Shaping a nanobody against a bacterial toxin

Our target is a toxin from Pseudomonadota, or possibly one domain of it: MKRIRLTPRALQDLDDIADYSLVAWGERQTAQYLADFEKRFQWLAENALLGRSRDEVAPGYRSIRQGSHLIFYVTEGETVVVIGVPHMSRDIEAYFSE

Our binder is a nanobody, which starts out as: QVQLQESGGGLVQPGGSLRLSCAASGSISDFDTMGWYRQTPGNQRELVATITQLGVAIYADSLKGRFTISRENAENTVYLQMNSLKPEDTAIYYCKYEEFEWDGSSREYWGQGTQVTVSS

A model of the two together, with the target as the first chain:
């Protein structure tokens, strides 16, 4: 079973999601939404190859959808590294050029 | 079953600082959130801050910058550092532990509360 690591950018994305969700939906729905992300990350620890290949962004990148967001990640040995969590409507090219 | 042990409350002068802690023990979930709420007489409990196991934190907007939540997962302990305290921060502060199941259901546990009083 692989370990999960979040880059600083991925953690910032989750903080931004939490802040937005608190304003938009309130505390209870935000807590559940964040828990669903954590469940999805644990799922990736055993299922990292099931994400969509994103080699057009960078070699080895994969993505999977969670809620209204995409989880971008790579596998480095026994670790799944979550690179970012942009909203699914976001221009992927612009997101990664920031 | 989860048990919560709170500590760190007390009396402090305006501008002072306090650090609250809450340790959770028992059947600790892999998917949980810990946090702090506060309550004044005649009012509903209000969010102060929560934090997930991965370190994602939520704060009540008016408290950002003065209060910092942190979490030590190895000890299942959450901390609230409260700086620049004001009389309006006087309240009972409650620790909350919330666990989430794979089916989307959740269960919450509350501490007994610790009094924070900010007064001259």
């Amino acid at each position: 079973m692989k370990r999960i690591r979040l880059t600083p950018r991925a953690l910032q994305d989750l903080d931004d999601i939490a802040d937005y969700s608190l304003v938009a939906w309130g505390e209870r729905q935000t807590a559940q939404y964040l828990a669903d992300f954590e469940k999805r990350f644990q799922w990736l620890a055993e299922n990292a190859l099931l994400g969509r290949s994103r080699d057009e962004v960078a070699p080895g990148y994969r993505s999977i959808r969670q809620g209204s967001h995409l989880i971008f990640y790579v596998t480095e040995g026994e670790t799944v590294v979550v690179i970012g969590v942009p909203h699914m409507s976001r221009d992927i090219e612009a997101y990664f050029s920031e | 079953q989860v048990q919560l042990q709170e500590s760190g409350g007390g009396l402090v002068q305006p501008g002072g600082s306090l650090r609250l802690s809450c340790a959770a023990s028992g059947s600790i979930s892999d998917f949980d959130t810990m946090g702090w709420y506060r309550q004044t007489p005649g009012n509903q409990r209000e969010l102060v801050a929560t934090i997930t196991q991965l370190g994602v934190a939520i704060y009540a907007d008016s408290l950002k910058g003065r209060f910092t939540i942190s979490r030590e997962n190895a000890e299942n302990t959450v901390y609230l550092q409260m700086n620049s305290l004001k009389p309006e921060d006087t309240a009972i502060y409650y620790c909350k532990y919330e666990e989430f199941e794979w089916d989307g259901s959740s269960r919450e546990y509350w501490g007994q509360g610790t009094q924070v009083t900010v007064s001259s």

Every structure and outcome here is computed, and none is measured. Residues are numbered sequentially along each chain, not by an antibody scheme.

The site is mostly helical. In the binder's CDR2 loop, Leu54, Val56 and Ile58 cover a hydrophobic stretch that includes the target's Leu6, Leu14, Leu22, Leu34 and Phe41. CDR1 and CDR3 meet the target between Ala31 and Gln42. From the framework, Tyr37 and Lys96 reach target Glu27, while Lys64 pairs with target Asp19. Each mutant carries replacements in the binder, and we compare it with the parent sequence, meaning the best design so far.

We begin in CDR2 with Q53V, owing to which the modelled complex weakens. Glutamine only grazes target Glu38, and so does valine, so the contacts don't explain the loss. Perhaps a side chain that branches close to the backbone suits this loop less well. We keep Gln53.

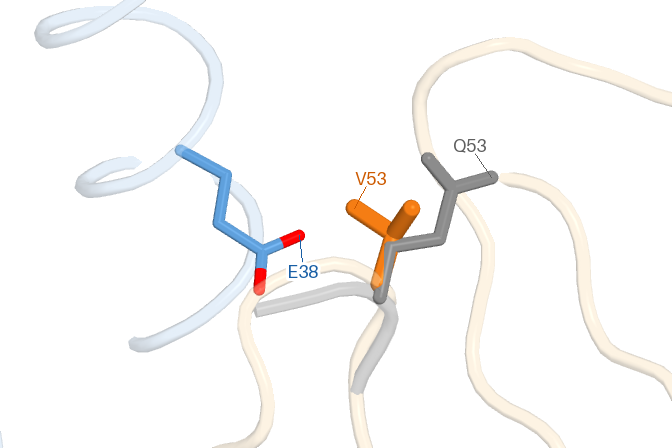
Q53V beside target Glu38, with the old side chain gray, the new one orange and the target's residues blue. Only one of the repeated predictions is pictured each time, with dashes for its possible hydrogen bonds; the discussion ignores those that don't recur across predictions.

The W102D mutant, in CDR3, looks like a worse binder than the parent sequence in the prediction. Tryptophan rests against target Lys39, whereas aspartate hardly reaches it. You might expect opposite charges to pair, but no salt bridge appears, so we seem to give up packing for nothing. Trp102 stays.

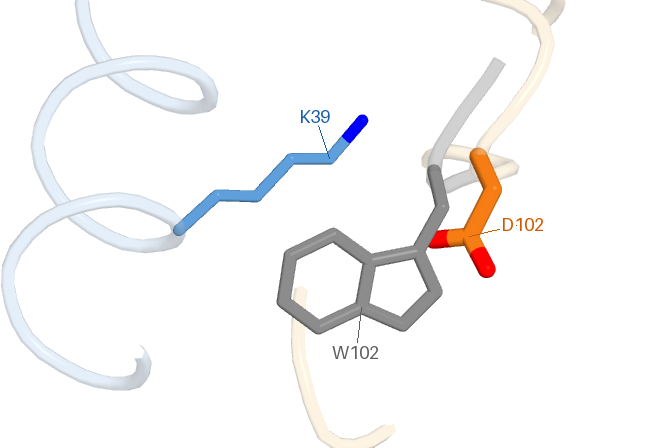
W102D beside target Lys39.

Against the target, G104L makes for a worse predicted binder. This CDR3 glycine brushes target Gln32 and Lys39, and leucine settles onto Gln32. The added contact brings no net benefit, possibly because the loop relies on backbone shapes that glycine adopts easily. We retain Gly104.

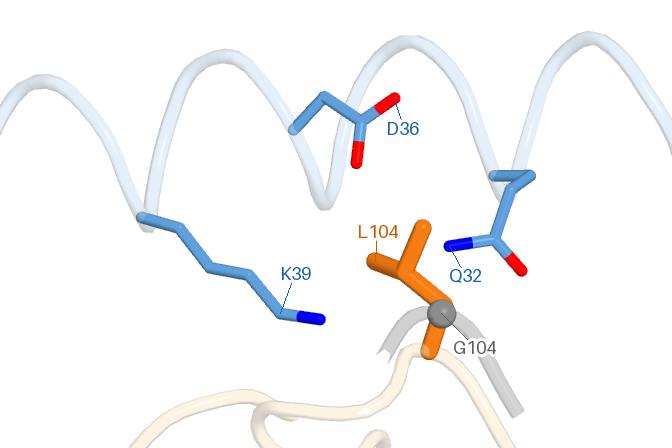
G104L with target Gln32, Asp36 and Lys39.

Versus the parent sequence, T52R+G55F is predicted to bind far worse. In CDR2, Thr52 lies against target Leu34 and hydrogen-bonds to Glu38, while Gly55 skims target Leu11 and Asp15. The mutant cannot be placed reliably, so its contacts are unknown. Crowding by the larger side chains is plausible, but we can't tell which is responsible, and we take neither.

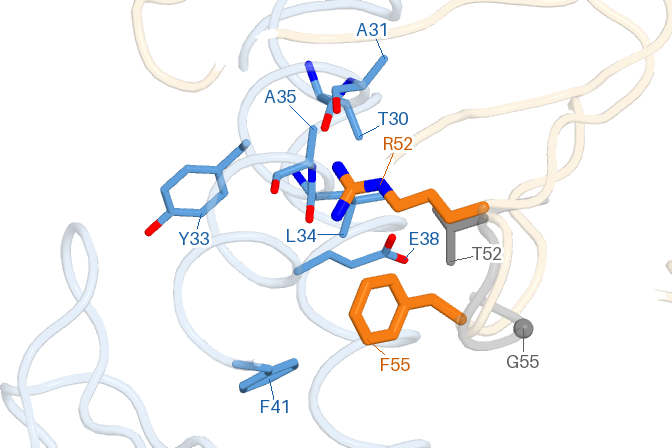
T52R+G55F laid onto the parent's pose, with target residues including Leu34, Glu38 and Phe41.

With A57T, also in CDR2, the modelled complex strengthens. Alanine makes only glancing contact with target Asp15 and Asp19, but with threonine we see a backbone hydrogen bond to Asp15. Since the bond involves backbone, threonine may help by settling this segment into a suitable position. A57T enters the parent sequence.

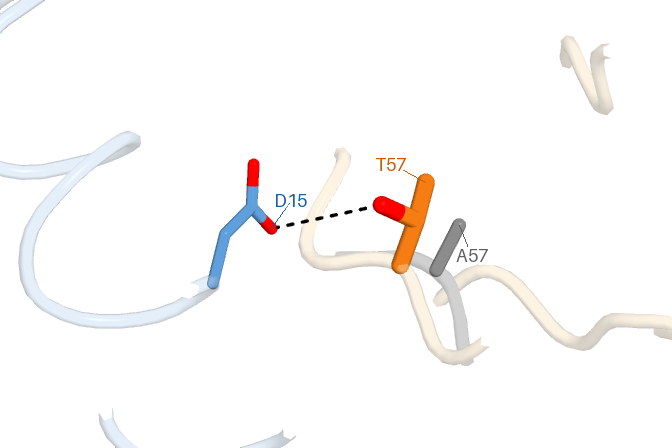
A57T beside target Asp15.

The V56N mutant, next door, looks like a far worse binder in the computation. Valine nestles against target Leu14 and Leu34, and with asparagine no dependable binding arrangement emerges. The side chains are similar in size, which suggests that the trouble is a polar amide facing leucines that offer it no hydrogen bonds. Val56 remains.

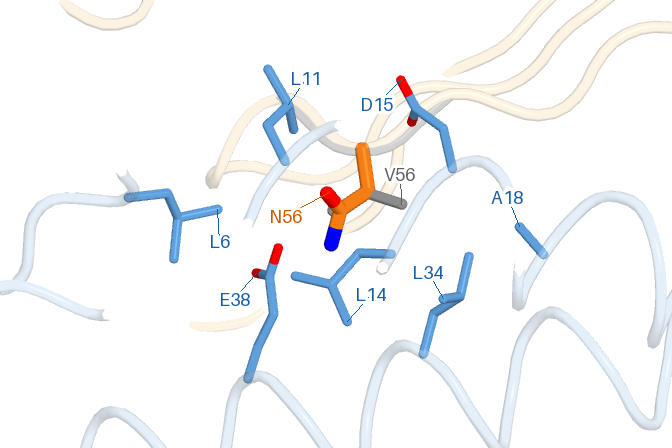
V56N laid onto the parent's pose, with target residues including Leu14 and Leu34.

F31Y+G104V makes for a far worse predicted binder against the target. In the parent, Phe31 of CDR1 leans on target Glu38, Lys39 and Gln42, and the binder's Gly104 is at the fringe of the interface. The mutant's placement is uncertain. Our earlier leucine at 104 casts suspicion on losing the glycine, but tyrosine's hydroxyl could also matter. Both replacements are dropped.

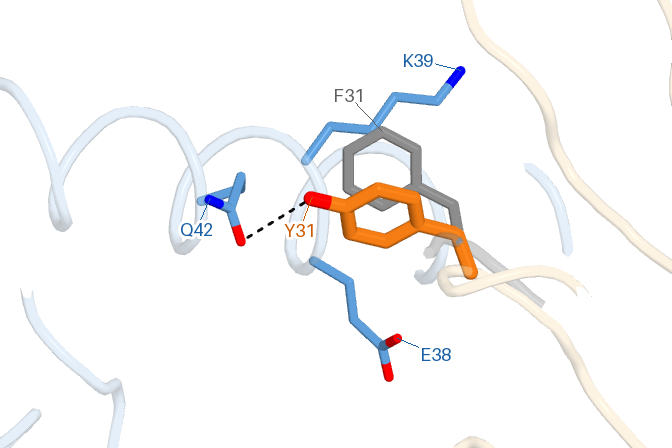
F31Y with target Glu38, Lys39 and Gln42.

Compared with the parent sequence, W102L is expected to bind far worse. Leucine scarcely meets target Lys39, which the tryptophan ring covers, and the binder's framework Leu47 also loses its packing on target Leu22. That distant change hints that the whole nanobody shifts. Hydrophobic character alone is apparently no substitute here, and the parent stands.

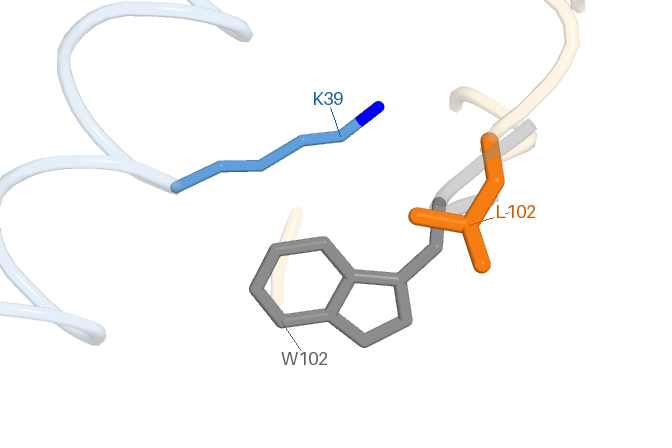
W102L beside target Lys39.

Owing to F31I, the predicted complex strengthens. Isoleucine keeps phenylalanine's packing against target Glu38, Lys39 and Gln42, and adds Ala35. Those long polar side chains have hydrocarbon stems, and a compact, branched residue probably fits among them better than a flat ring does. We carry F31I forward alongside A57T.

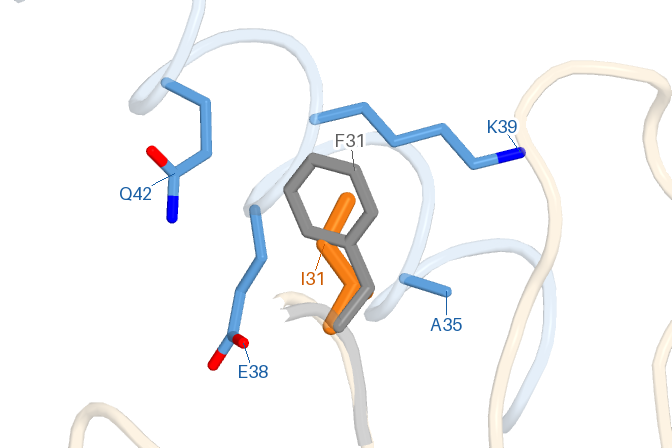
F31I with target Ala35, Glu38, Lys39 and Gln42.

The I58V+F100S mutant is modelled as a worse binder than this new parent sequence. The binder's Ile58 spans target Ala18, Leu22, Thr30 and Leu34, but valine holds only Leu22. In CDR3, Phe100 covers target Ala31, Gln32 and Ala35, while serine merely brushes Ala35 and Lys39. The binder's Ile31 also slips off target Ala35 and Glu38. Both smaller side chains shed packing, so either could contribute, and neither is kept.

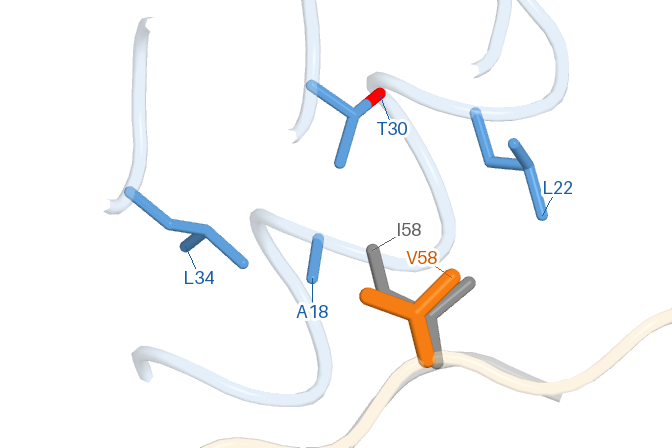
I58V with target Ala18, Leu22, Thr30 and Leu34.

Against the target, L54K gives a far worse computed binder. This CDR2 leucine sits against target Leu6, Glu38 and Phe41, with a backbone hydrogen bond to Glu38. Lysine yields no trustworthy pose. Despite the nearby glutamate, the spot is largely hydrophobic, and burying a charge there is likely to be costly. We keep Leu54.

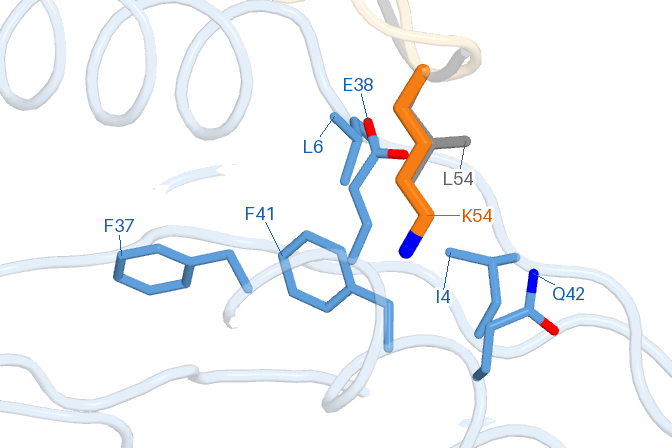
L54K laid onto the parent's pose, with target residues including Leu6, Glu38 and Phe41.

Versus the parent sequence, S106F is predicted to bind about equally well. The CDR3 serine hardly touches target Arg28, and phenylalanine lies against it. Meanwhile, the binder's Leu47, Thr52 and Ile58 lose packing on target Glu27, Glu38 and Thr30, respectively. The gain and losses may cancel, and Ser106 stays.

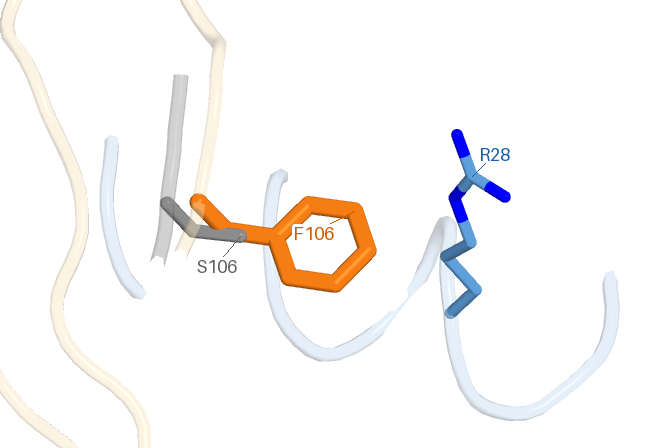
S106F beside target Arg28.

With F100L, the modelled complex weakens greatly. Leucine keeps target Ala35 but gives up the ring's contact with Ala31 and Gln32. The binder's Ile31 again comes away from target Ala35 and Glu38, although its Leu54 picks up target Ile4. Here position 100 changes alone, so we can infer that the ring both covers the helix and helps seat CDR1. Phe100 is retained.

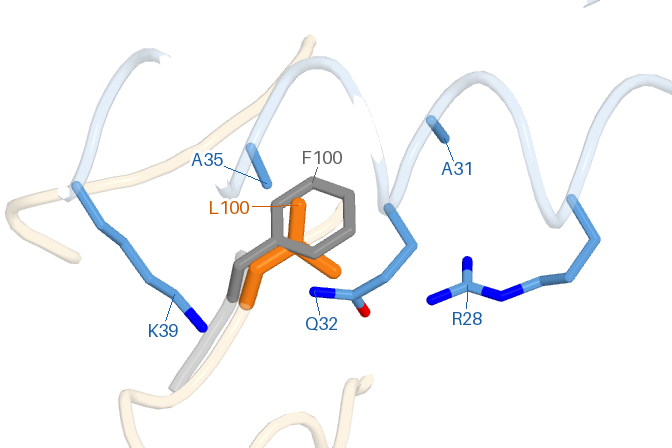
F100L with target Arg28, Ala31, Gln32, Ala35 and Lys39.

The T33I+W102S mutant looks, in the prediction, like a better binder than the parent sequence. Thr33 in CDR1 has no steady contact with the target, whereas isoleucine reaches target Ala31. The binder's Trp102, by now resting on target Lys39 and Gln42, becomes a serine that just grazes Lys39. The other replacements of Trp102 fare badly, so the new hydrophobic contact may outweigh a loss there. But neither replacement is tested alone, and we carry both forward without assigning credit.

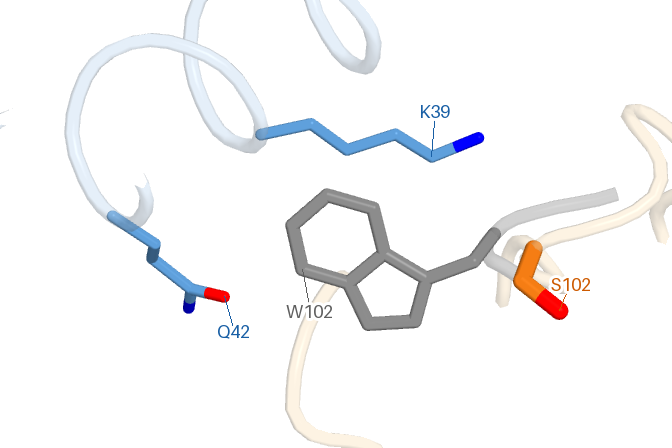
W102S with target Lys39 and Gln42.

Against the target, L54F+F100D makes for a far worse predicted binder. Phe54 preserves leucine's contacts and adds target Ile4 and Gln42, and the binder's Gln53 gains a backbone hydrogen bond to target Glu38. Asp100 forms a salt bridge with target Lys39 but abandons Ala31, Gln32 and Ala35. The binder also loses Ile58's packing on target Thr30 and Glu101's backbone hydrogen bond to target Lys39. Losing the ring at 100 fits our earlier results as an explanation, though Phe54 isn't cleared. We discard the pair.

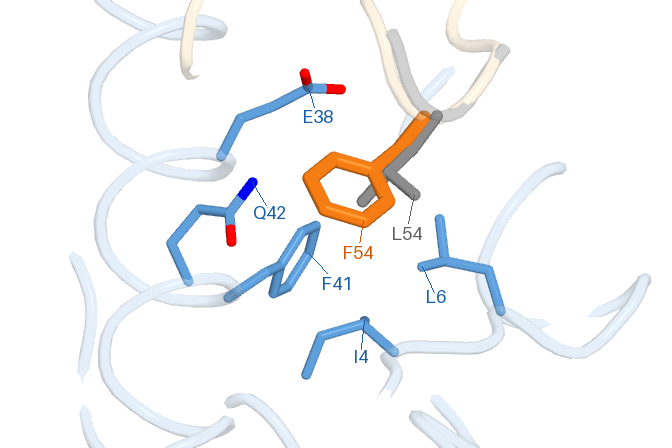
L54F with target Ile4, Leu6, Glu38, Phe41 and Gln42.

Relative to the parent sequence, I58F is expected to bind about as well. Phenylalanine covers target Ala18, Leu22, Thr30 and Leu34 just as isoleucine does, and the binder's Leu47 gains packing on target Leu22. This patch seems to accept a larger hydrophobic group without rewarding it, so Ile58 stays.

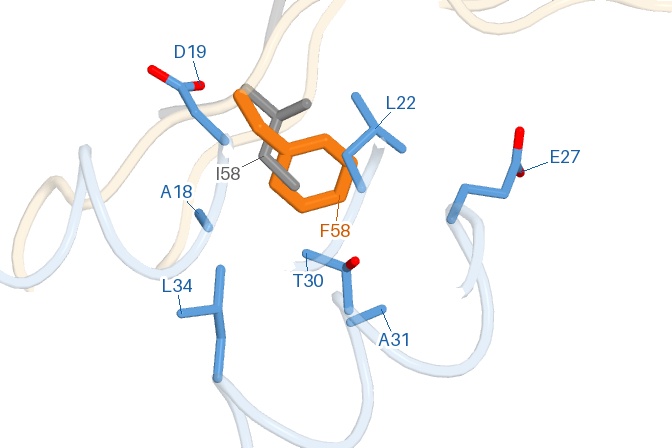
I58F with target residues including Ala18, Leu22, Thr30 and Leu34.

The best design overall is therefore F31I+T33I+A57T+W102S. It has a confidently modelled interface and is predicted to bind far better than our starting nanobody.

Its sequence is: QVQLQESGGGLVQPGGSLRLSCAASGSISDIDIMGWYRQTPGNQRELVATITQLGVTIYADSLKGRFTISRENAENTVYLQMNSLKPEDTAIYYCKYEEFESDGSSREYWGQGTQVTVSS

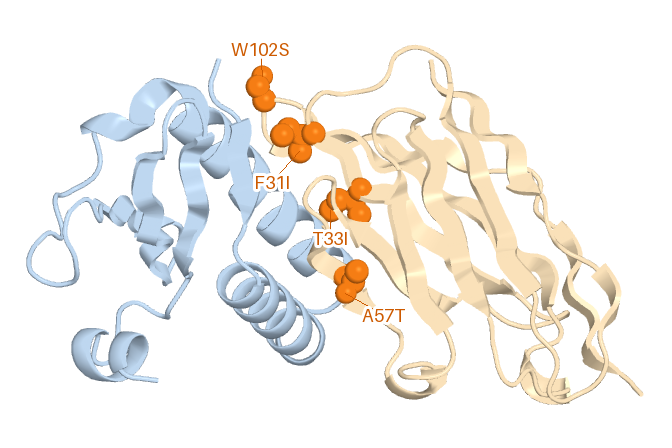
The whole final complex, with the target pale blue, the binder pale orange and the side chains that differ from the start as orange spheres.

So what does this target want? The predictions favor a hydrophobic CDR2, with Leu54 against target Leu6 and Phe41, Val56 against target Leu14 and Leu34, and isoleucine or phenylalanine at 58. They favor the binder's Ile31 over a phenylalanine, and its Phe100 ring across target Ala31, Gln32 and Ala35. The binder's Ile33 and Ser102 are supported only as a pair.

Polar contacts surround that packing. The binder's Thr57 is favored over alanine and brings a backbone hydrogen bond to target Asp15, while its Thr52 bonds to target Glu38. The final model also links the binder's Asp30, Tyr37, Lys64 and Glu101 to target Gln42, Glu27, Asp19 and Lys39, respectively, though no mutant tests those positions.

On the binder, the predictions argue against a charge at 54, a polar amide at 56, smaller residues at 100, bulk at 52 and 55 together, valine at 53, and branched side chains in place of Gly104. Above all, they favor keeping the central packing intact, since a new contact or salt bridge does not by itself make a better predicted binder.